User: The target is a cytoplasmic protein from Micromonospora.

Target sequence: MATFDEWLTAYDVVYRALPATSDLACPNCGHRTLRIVFTARPAAAEGYVSFWCDTCLEGIYVSRAPVPPGVTARSTDEPSEERNRGIPDYRLVT

Starting antibody Fv, numbered sequentially along each chain: VH: QVQLVQSGAEVKKPGSSVKVSCKASGGTSSSLLIHWVRQAPGQGLEWIGRIVDLIDNINYNQKFKGRATITADKSTSTAYMELSSLRSEDTAVYYCARLVLIETGFTYYWGQGTLVTVSS VL: QIQLTQSPSSLSASVGDRVTITCSASSSVSPVYWYQQKPGKAPKAWIYYTSRLQSGVPSRFSGSGSGTDYTLTISSLQPEDFATYYCQQSYRDSSTFGGGTKVEIK

Co-folded model of the target and the binder:
Amino acid sequence: MATFDEWLTAYDVVYRALPATSDLACPNCGHRTLRIVFTARPAAAEGYVSFWCDTCLEGIYVSRAPVPPGVTARSTDEPSEERNRGIPDYRLVT
Amino acid sequence: QVQLVQSGAEVKKPGSSVKVSCKASGGTSSSLLIHWVRQAPGQGLEWIGRIVDLIDNINYNQKFKGRATITADKSTSTAYMELSSLRSEDTAVYYCARLVLIETGFTYYWGQGTLVTVSS
Amino acid sequence: QIQLTQSPSSLSASVGDRVTITCSASSSVSPVYWYQQKPGKAPKAWIYYTSRLQSGVPSRFSGSGSGTDYTLTISSLQPEDFATYYCQQSYRDSSTFGGGTKVEIK
Repeated sequence: MATFDEWLTAYDVVYRALPATSDLACPNCGHRTLRIVFTARPAAAEGYVSFWCDTCLEGIYVSRAPVPPGVTARSTDEPSEERNRGIPDYRLVT
Repeated sequence: QVQLVQSGAEVKKPGSSVKVSCKASGGTSSSLLIHWVRQAPGQGLEWIGRIVDLIDNINYNQKFKGRATITADKSTSTAYMELSSLRSEDTAVYYCARLVLIETGFTYYWGQGTLVTVSS
Repeated sequence: QIQLTQSPSSLSASVGDRVTITCSASSSVSPVYWYQQKPGKAPKAWIYYTSRLQSGVPSRFSGSGSGTDYTLTISSLQPEDFATYYCQQSYRDSSTFGGGTKVEIK
């Protein structure tokens, strides 16, 4: 299984490319189904990040990251079902 | 391409401290993920700890907790390991190793090593 | 903390021999990395992701394994393969190394 440090390294590559789409293989299963979602308070420069693989359903959570220009963050003011729409109950790698 | 360059050898007296540097360049990731490892003469590799610059997260081997301090300077892409209260058993080559993403997976690149000699 | 046990701790073999080095973990790990270290030199990444050869590593080397049991194999030992080989794993935010296997040429 991929390590937490490998997931963080993959996250950094994807994050640096935003808003451009990355075609990076999942560090755990190798499928190209990595997903990234930012959630932030309205007008906040930073938010938290959900980063996971839609195939193996493993991923990480980054508690504080700047939202890159051109990336739309979900609002913490939205109800949880809207904030979490399309985010599966993936296993957190720790 | 990926390089890790460490500071030069040091000779220290028991009870003092040493700070070893590791400057990183290259790779696809902009942040530092650095492990510190030492090797006493004729012995195997011993993990000291690691730093993840991206999330300001640092973890130590319990054996070194309280004596080792790992830091990083993001502006210079340099990681540091400081070991205090030195004793003769701390004589070793100290290495940094960086986790780097390559096309099909991950690998570690190693610095050249820094010999620290602790003698009375 | 996960322990890695390498076997044998040392071995002596002739050029052309098949050499197998094992790395056993106290609990399930993945992936395992292998390093080659020659006397007086820093370790070099040798096998990453359990079975992938680092660039420049001869095809006579291979890695395999899963769960708790991993191997490095040299299909036909050459004089330049004299070195100590270490396995490594990372679990969460910590890491461990095997004790090393010293390979000597007869």

All structures and binding effects here are computed predictions, not measurements.

Heading the variants is light-chain P31W, in CDR-L1, where the proline rests against the target's Thr3. Would you keep it or drop it?

Reply: Drop it; predicted binding suffers. The variant has no reliable modelled position on the target, so its contacts are unknown. Tryptophan may be too bulky to sit beside the target's N-terminus.

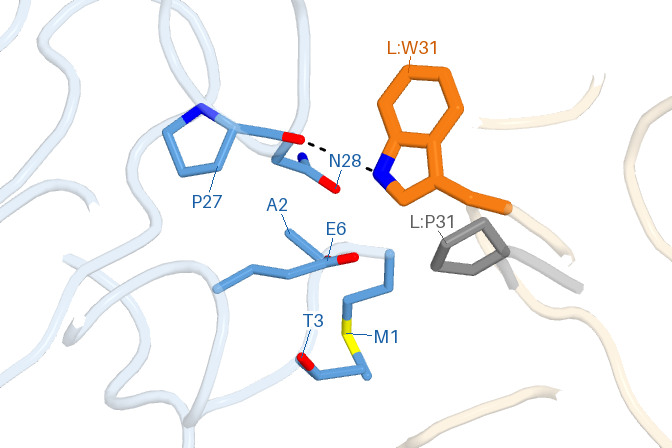
Light-chain P31W near target Met1, Thr3 and Glu6, with the old side chain gray, the new one orange and target residues blue. Throughout, dashed lines are the polar contacts of just the one model drawn; the text follows the consensus of the predictions, so the two can differ.

User: Heavy-chain Leu101, in CDR-H3, touches target Val13 and Leu24. Would the L101P variant bind better or worse than the starting design?

Reply: Worse, by prediction, and no clear binding arrangement emerges. Proline shortens the hydrophobic reach and restricts the backbone, either of which could unsettle this loop.

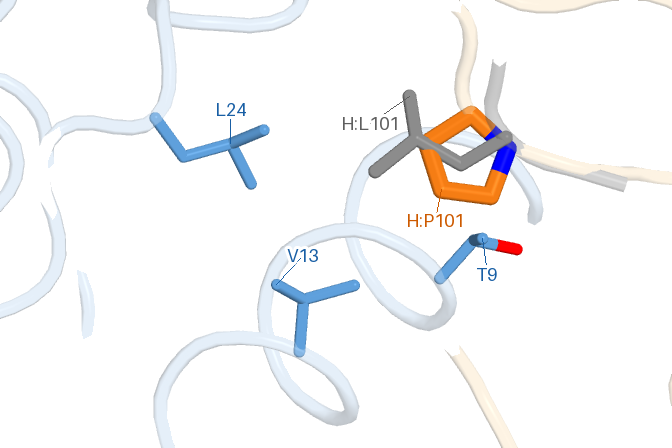
Heavy-chain L101P with target Thr9, Val13 and Leu24.

User: Heavy-chain Ile55, in CDR-H2, lies against Phe4 and Leu8 on a target helix. Judge the I55P variant: does binding drop?

Reply: Yes, it is predicted to drop. The placement of the antibody becomes uncertain. Proline probably covers those hydrophobic residues less well and may distort CDR-H2.

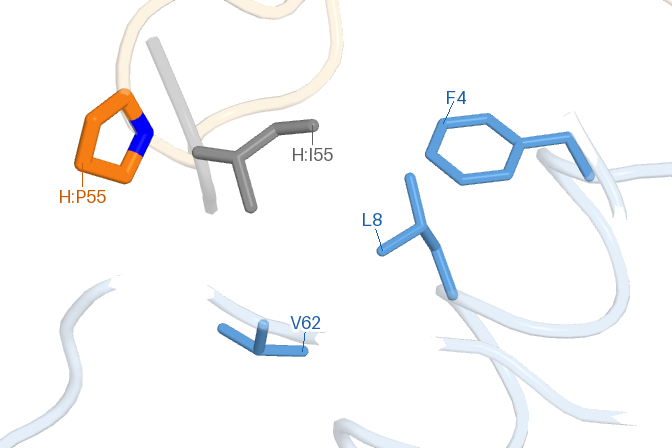
Heavy-chain I55P laid onto the earlier design's pose, with target Phe4, Leu8 and Val62.

User: Heavy-chain S29D and R50W come together. Ser29, in CDR-H1, hydrogen-bonds to target Asp12, and Arg50, in CDR-H2, forms a salt bridge with target Asp5. Will the target be bound less tightly?

Reply: Yes, less tightly in the prediction, with no dependable structure for the complex. One mutation puts a negative charge near an aspartate, and the other takes away an aspartate's positive partner. Either could hurt, and their effects cannot be separated. The starting design remains the best so far.

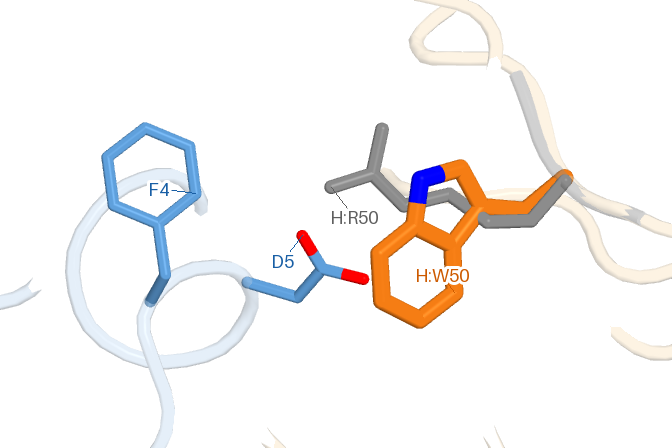
Heavy-chain R50W laid onto the earlier design's pose, with target Phe4 and Asp5.

User: Light-chain Ser30, in CDR-L1, sits against target Met1 and hydrogen-bonds to its backbone. Would you keep the S30N variant or drop it?

Reply: Keep it; predicted binding improves, making this the best design so far. Asn30 only grazes Met1, while light-chain Tyr49 gains a hydrogen bond to target Glu6. The local contacts do not explain the gain, though a small shift in how the light chain sits might.

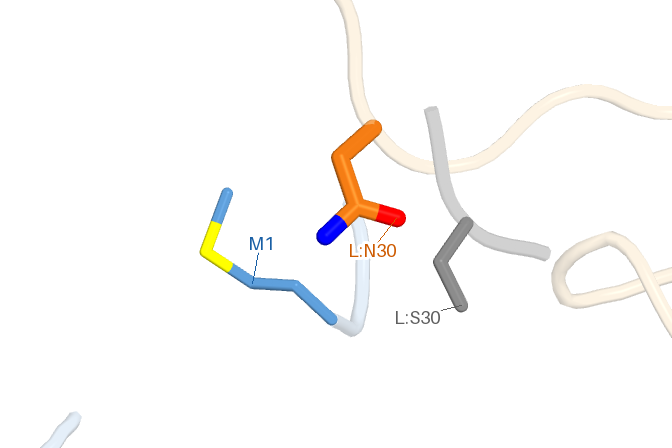
Light-chain S30N beside target Met1.

User: With S30N in place, heavy-chain Leu101 contacts target Leu24. Would L101H bind better or worse than the best design so far?

Reply: Far worse, according to the prediction, which yields no trustworthy contacts. Histidine is more polar than leucine and differently shaped. Together with the proline result, this suggests that the site prefers a flexible hydrophobic side chain.

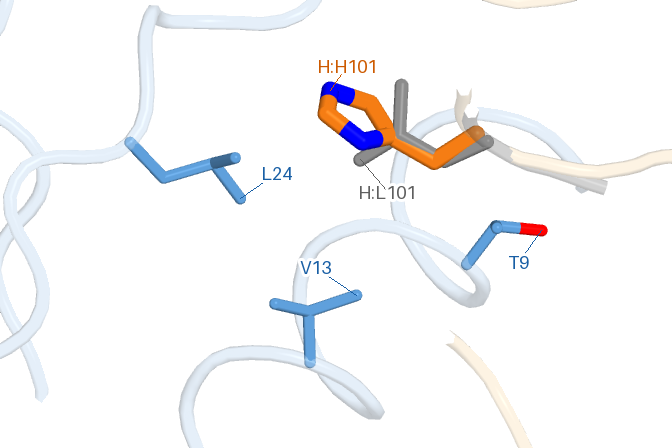
Heavy-chain L101H with target Thr9, Val13 and Leu24.

User: Light-chain Arg92, in CDR-L3, lies against target Phe4 and the C-terminal Thr94. Judge R92I: does binding drop?

Reply: Yes, computed binding drops steeply, and the antibody finds no convincing position. Short, branched isoleucine may lack arginine's reach, and it also gives up the positive charge.

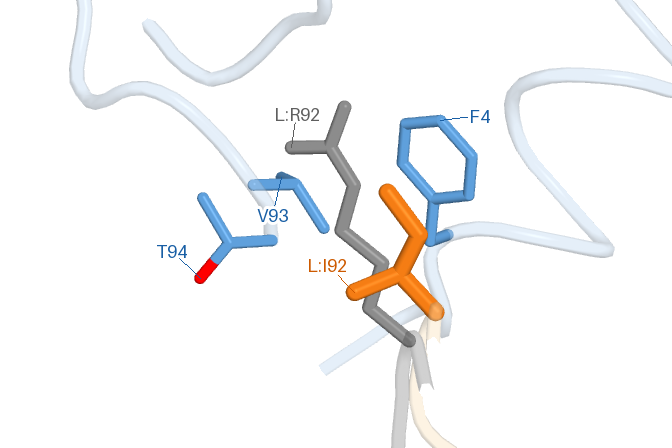
Light-chain R92I with target Phe4, Val93 and Thr94.

User: Light-chain R92E replaces the same arginine with glutamate. Will the target be bound less tightly?

Reply: Yes, much less tightly, as modelled, and again the contacts are unresolved. Both replacements shorten the side chain and remove its positive charge, so either property could matter. Attraction to the target's terminal carboxylate is plausible, although no such salt bridge is modelled for Arg92.

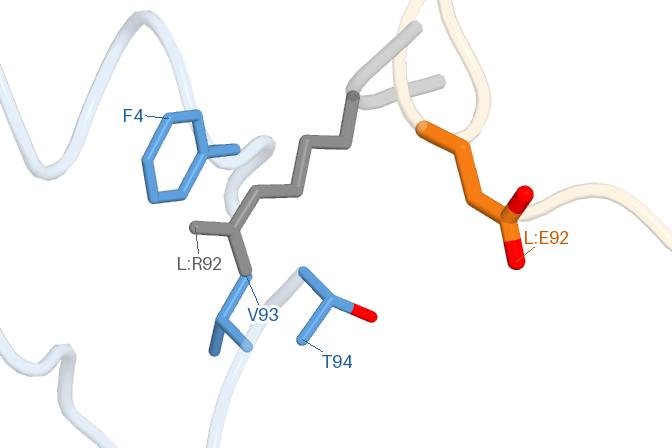
Light-chain R92E with target Phe4, Val93 and Thr94.

User: Heavy-chain Val52, in CDR-H2, touches Leu8 on the target helix. Would you keep or drop V52F?

Reply: Keep it; binding is expected to improve. Phe52 holds on to Leu8 and extends to target Asp12. Nearby, heavy-chain Leu54 picks up target Tyr15, while heavy-chain Ile55 loses Leu8. The larger ring probably covers more of the helix face. V52F joins S30N in the best design so far.

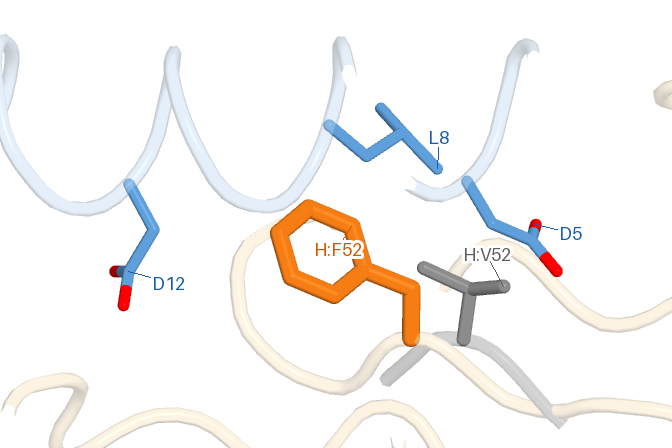
Heavy-chain V52F with target Asp5, Leu8 and Asp12.

User: Heavy-chain Phe106, in CDR-H3, nestles against target Glu6, Thr9 and Pro27. Would F106L bind better or worse than the best design so far?

Reply: Far worse, the prediction says, with no well-defined complex. The ring spans the target's helix and a neighbouring loop. Leucine is hydrophobic too, so the loss suggests that size and a flat aromatic face matter here.

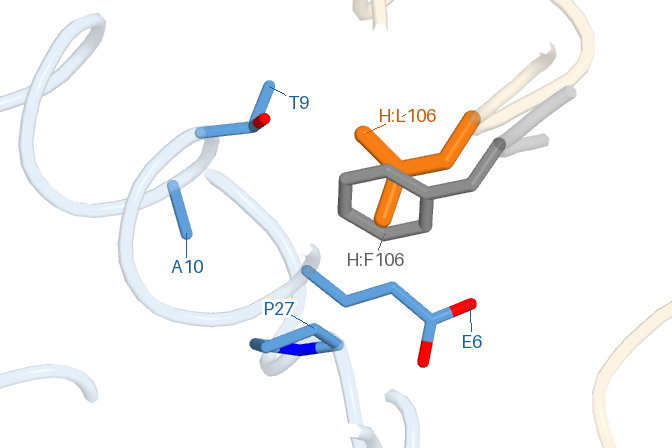
Heavy-chain F106L with target Glu6, Thr9, Ala10 and Pro27.

User: Heavy-chain Leu54, in CDR-H2, now meets target Tyr11, Asp12 and Tyr15. Judge L54H: does binding drop?

Reply: Yes, modelled binding drops. His54 stays against both tyrosines but loses Asp12. Leucine's nonpolar side chain likely fits this largely aromatic patch better than a polar ring does, so Leu54 stays.

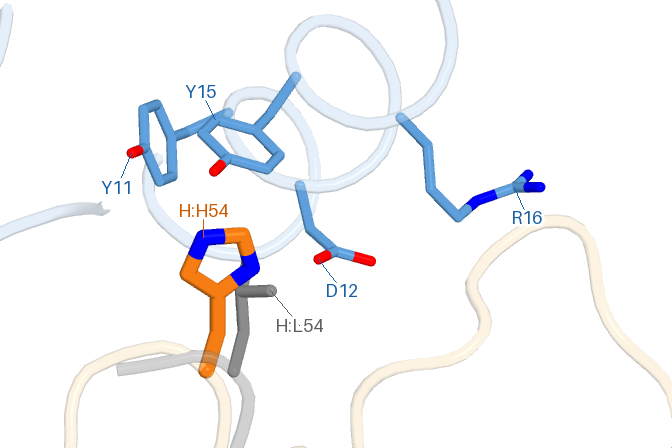
Heavy-chain L54H with target Tyr11, Asp12, Tyr15 and Arg16.

User: Heavy-chain Asn57, in CDR-H2, only brushes target Phe4. Will the target be bound less tightly after N57L?

Reply: No, it is predicted to be bound much more tightly. Leu57 settles against Phe4. A hydrocarbon side chain can bury that ring without the cost of stripping water from an amide, which probably accounts for the gain. N57L is carried forward with S30N and V52F.

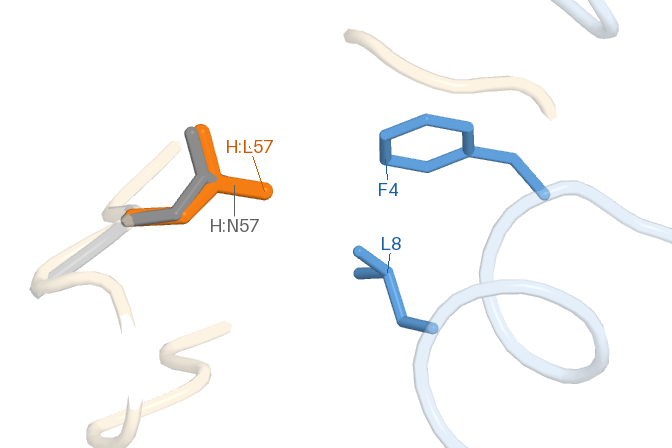
Heavy-chain N57L with target Phe4 and Leu8.

User: In this design, light-chain Asn30 rests on target Met1. Would you keep or drop N30I?

Reply: Either way; predicted binding hardly shifts. Ile30 has no consistent contact with the target, but hydrogen bonds appear from heavy-chain Ser30 to target Arg16 and from light-chain Ser90 to target Asp5. These may offset the local loss. The best design so far retains Asn30.

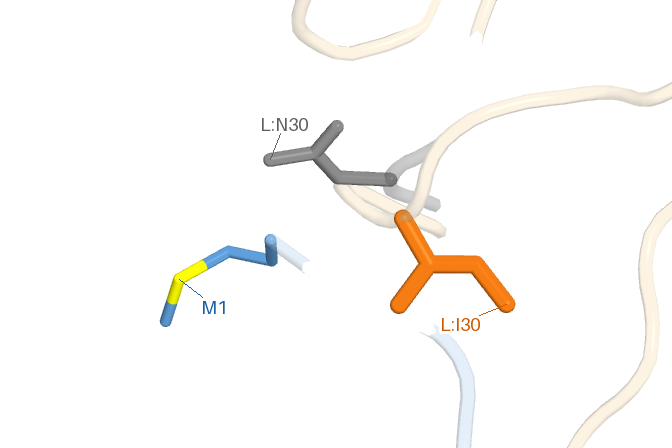
Light-chain N30I beside target Met1.

User: Light-chain Tyr91, in CDR-L3, leans on target Thr94. Would Y91S bind better or worse than the best design so far?

Reply: Neither; computed binding is about the same. Ser91 just skims target Phe4 and Thr94, and light-chain Ser90 gains a hydrogen bond to target Asp5. The tyrosine ring seems to contribute little. The mutation is not carried forward.

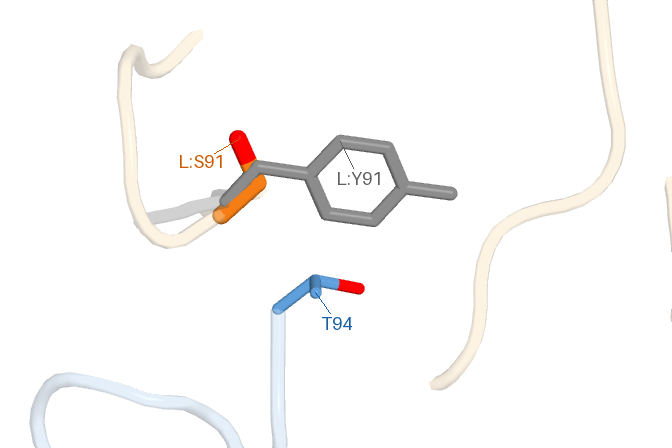
Light-chain Y91S beside target Thr94.

User: Heavy-chain L57I swaps the leucine lying against target Phe4 for its isomer. Judge this variant: does binding drop?

Reply: No, it holds steady in the prediction. Ile57 touches target Phe4 and Leu8, and heavy-chain Ile55 adds contacts with target Tyr11 and Ala65. The extra contacts bring no clear benefit, so hydrophobic character appears to matter more than branching at position 57. Leu57 stays.

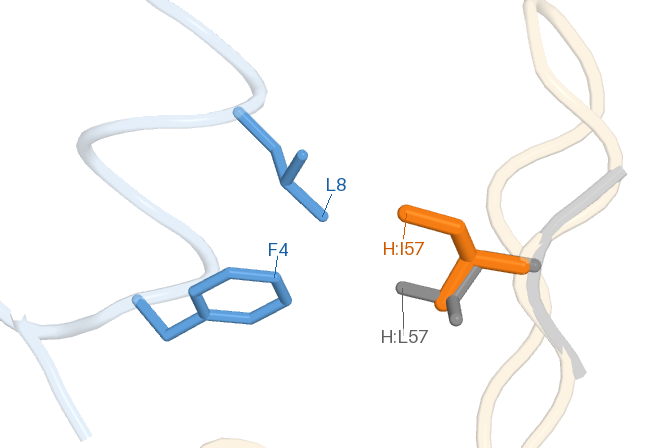
Heavy-chain L57I with target Phe4 and Leu8.

User: Light-chain Y91N puts asparagine where the tyrosine meets target Thr94. Will the target be bound less tightly?

Reply: No, about equally tightly, as modelled. Asn91 makes only glancing contact with target Phe4 and Thr94, while heavy-chain Ser30 gains a hydrogen bond to target Arg16. As with serine, a small polar residue seems to be tolerated. The best design so far is unchanged.

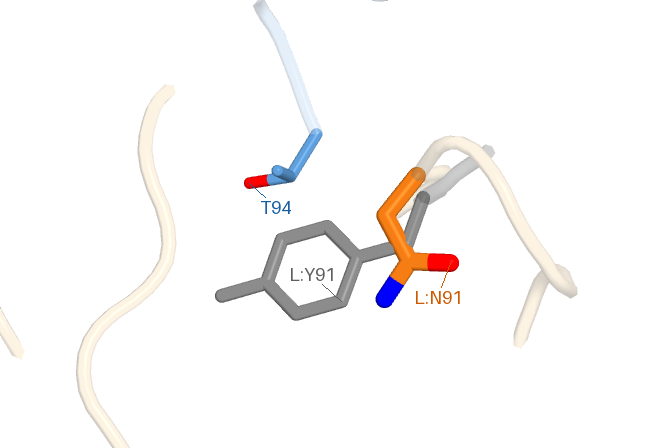
Light-chain Y91N beside target Thr94.

User: Now light-chain P31G is paired with light-chain Y91N. Pro31 touches target Thr3, and Tyr91 touches target Thr94. Would you keep the pair or drop it?

Reply: Keep it; predicted binding improves, and both mutations enter the best design so far. Gly31 scarcely reaches target Met1, and Asn91 again skims Phe4 and Thr94. However, light-chain Asn30 now makes a backbone-to-backbone hydrogen bond with Met1 and also bonds to the backbone of target Ala2, while light-chain Tyr33 closes against target Glu6.

Y91N alone made little difference, which points to P31G or to the two acting together. Glycine may free CDR-L1 to fit the target's N-terminus, consistent with bulky tryptophan faring poorly there.

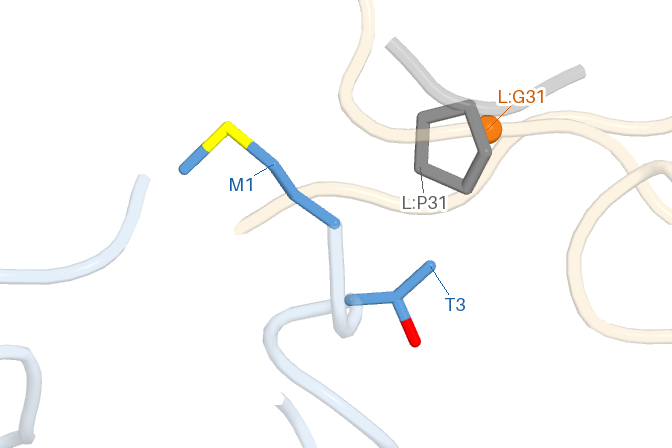
Light-chain P31G with target Met1 and Thr3.

User: Heavy-chain Ser29, in CDR-H1, is by now only loosely in touch with target Asp12 and Arg16. Would S29L bind better or worse than the best design so far?

Reply: Neither; expected binding is about the same. Leu29 merely brushes Arg16, so this position probably lies too near the edge of the interface for a hydrophobic side chain to help. Ser29 stays.

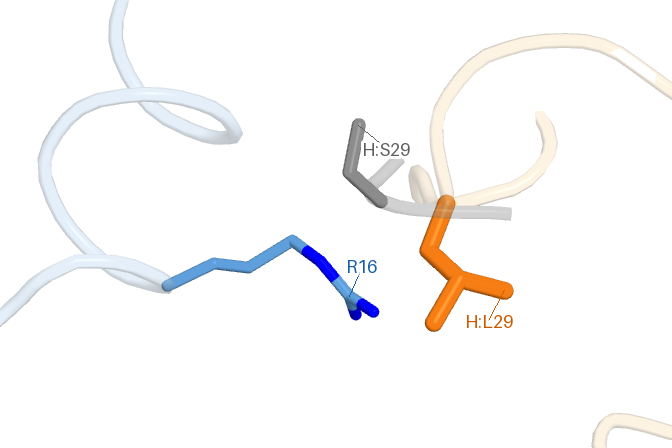
Heavy-chain S29L beside target Arg16.

User: Which design is best overall?

Reply: The one carrying heavy-chain V52F and N57L with light-chain S30N, P31G and Y91N. It is predicted to bind far better than the starting design, and its interface is modelled with confidence.

Its sequence: VH: QVQLVQSGAEVKKPGSSVKVSCKASGGTSSSLLIHWVRQAPGQGLEWIGRIFDLIDLINYNQKFKGRATITADKSTSTAYMELSSLRSEDTAVYYCARLVLIETGFTYYWGQGTLVTVSS VL: QIQLTQSPSSLSASVGDRVTITCSASSSVNGVYWYQQKPGKAPKAWIYYTSRLQSGVPSRFSGSGSGTDYTLTISSLQPEDFATYYCQQSNRDSSTFGGGTKVEIK

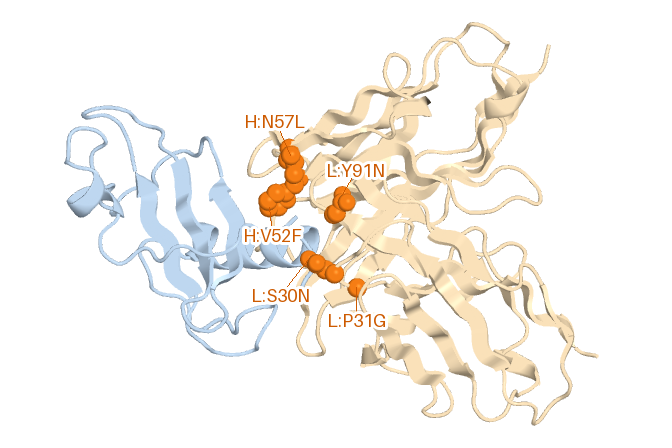
The whole final complex, with the target pale blue, the antibody pale orange and the side chains that differ from the start as orange spheres.

User: What does this target want from a binder?

Reply: The predictions favor hydrophobic coverage of the target helix from Phe4 to Tyr15. On the heavy chain, that means phenylalanine at 52 over Leu8, leucine at 54 against Tyr11 and Tyr15, and leucine or isoleucine at 57 on Phe4. They also favor keeping heavy-chain Phe106 between that helix and target Pro27, and keeping heavy-chain Leu101, although it is not among the final design's main contacts.

The target's acidic residues take polar partners. Asp5 forms a salt bridge with heavy-chain Arg50 and hydrogen bonds with heavy-chain His35 and Tyr108 and light-chain Ser90. Glu6 bonds to light-chain Tyr33, and Asp12 to heavy-chain Ser31. None of these partners is mutated on its own, so their individual worth is uncertain.

On the light chain, the predictions favor long, positive Arg92 by target Phe4 and Thr94, and a small, flexible Gly31, assessed only alongside Asn91, by the target's N-terminus. Light-chain position 91 accepts small polar residues, and light-chain position 30 does better with asparagine than serine, though isoleucine matches asparagine when Pro31 is present.

They disfavor proline at heavy-chain 55 or 101, histidine at heavy-chain 54 or 101, leucine at heavy-chain 106, and the heavy-chain S29D and R50W pair. They likewise count against tryptophan at light-chain 31, and isoleucine or glutamate at light-chain 92.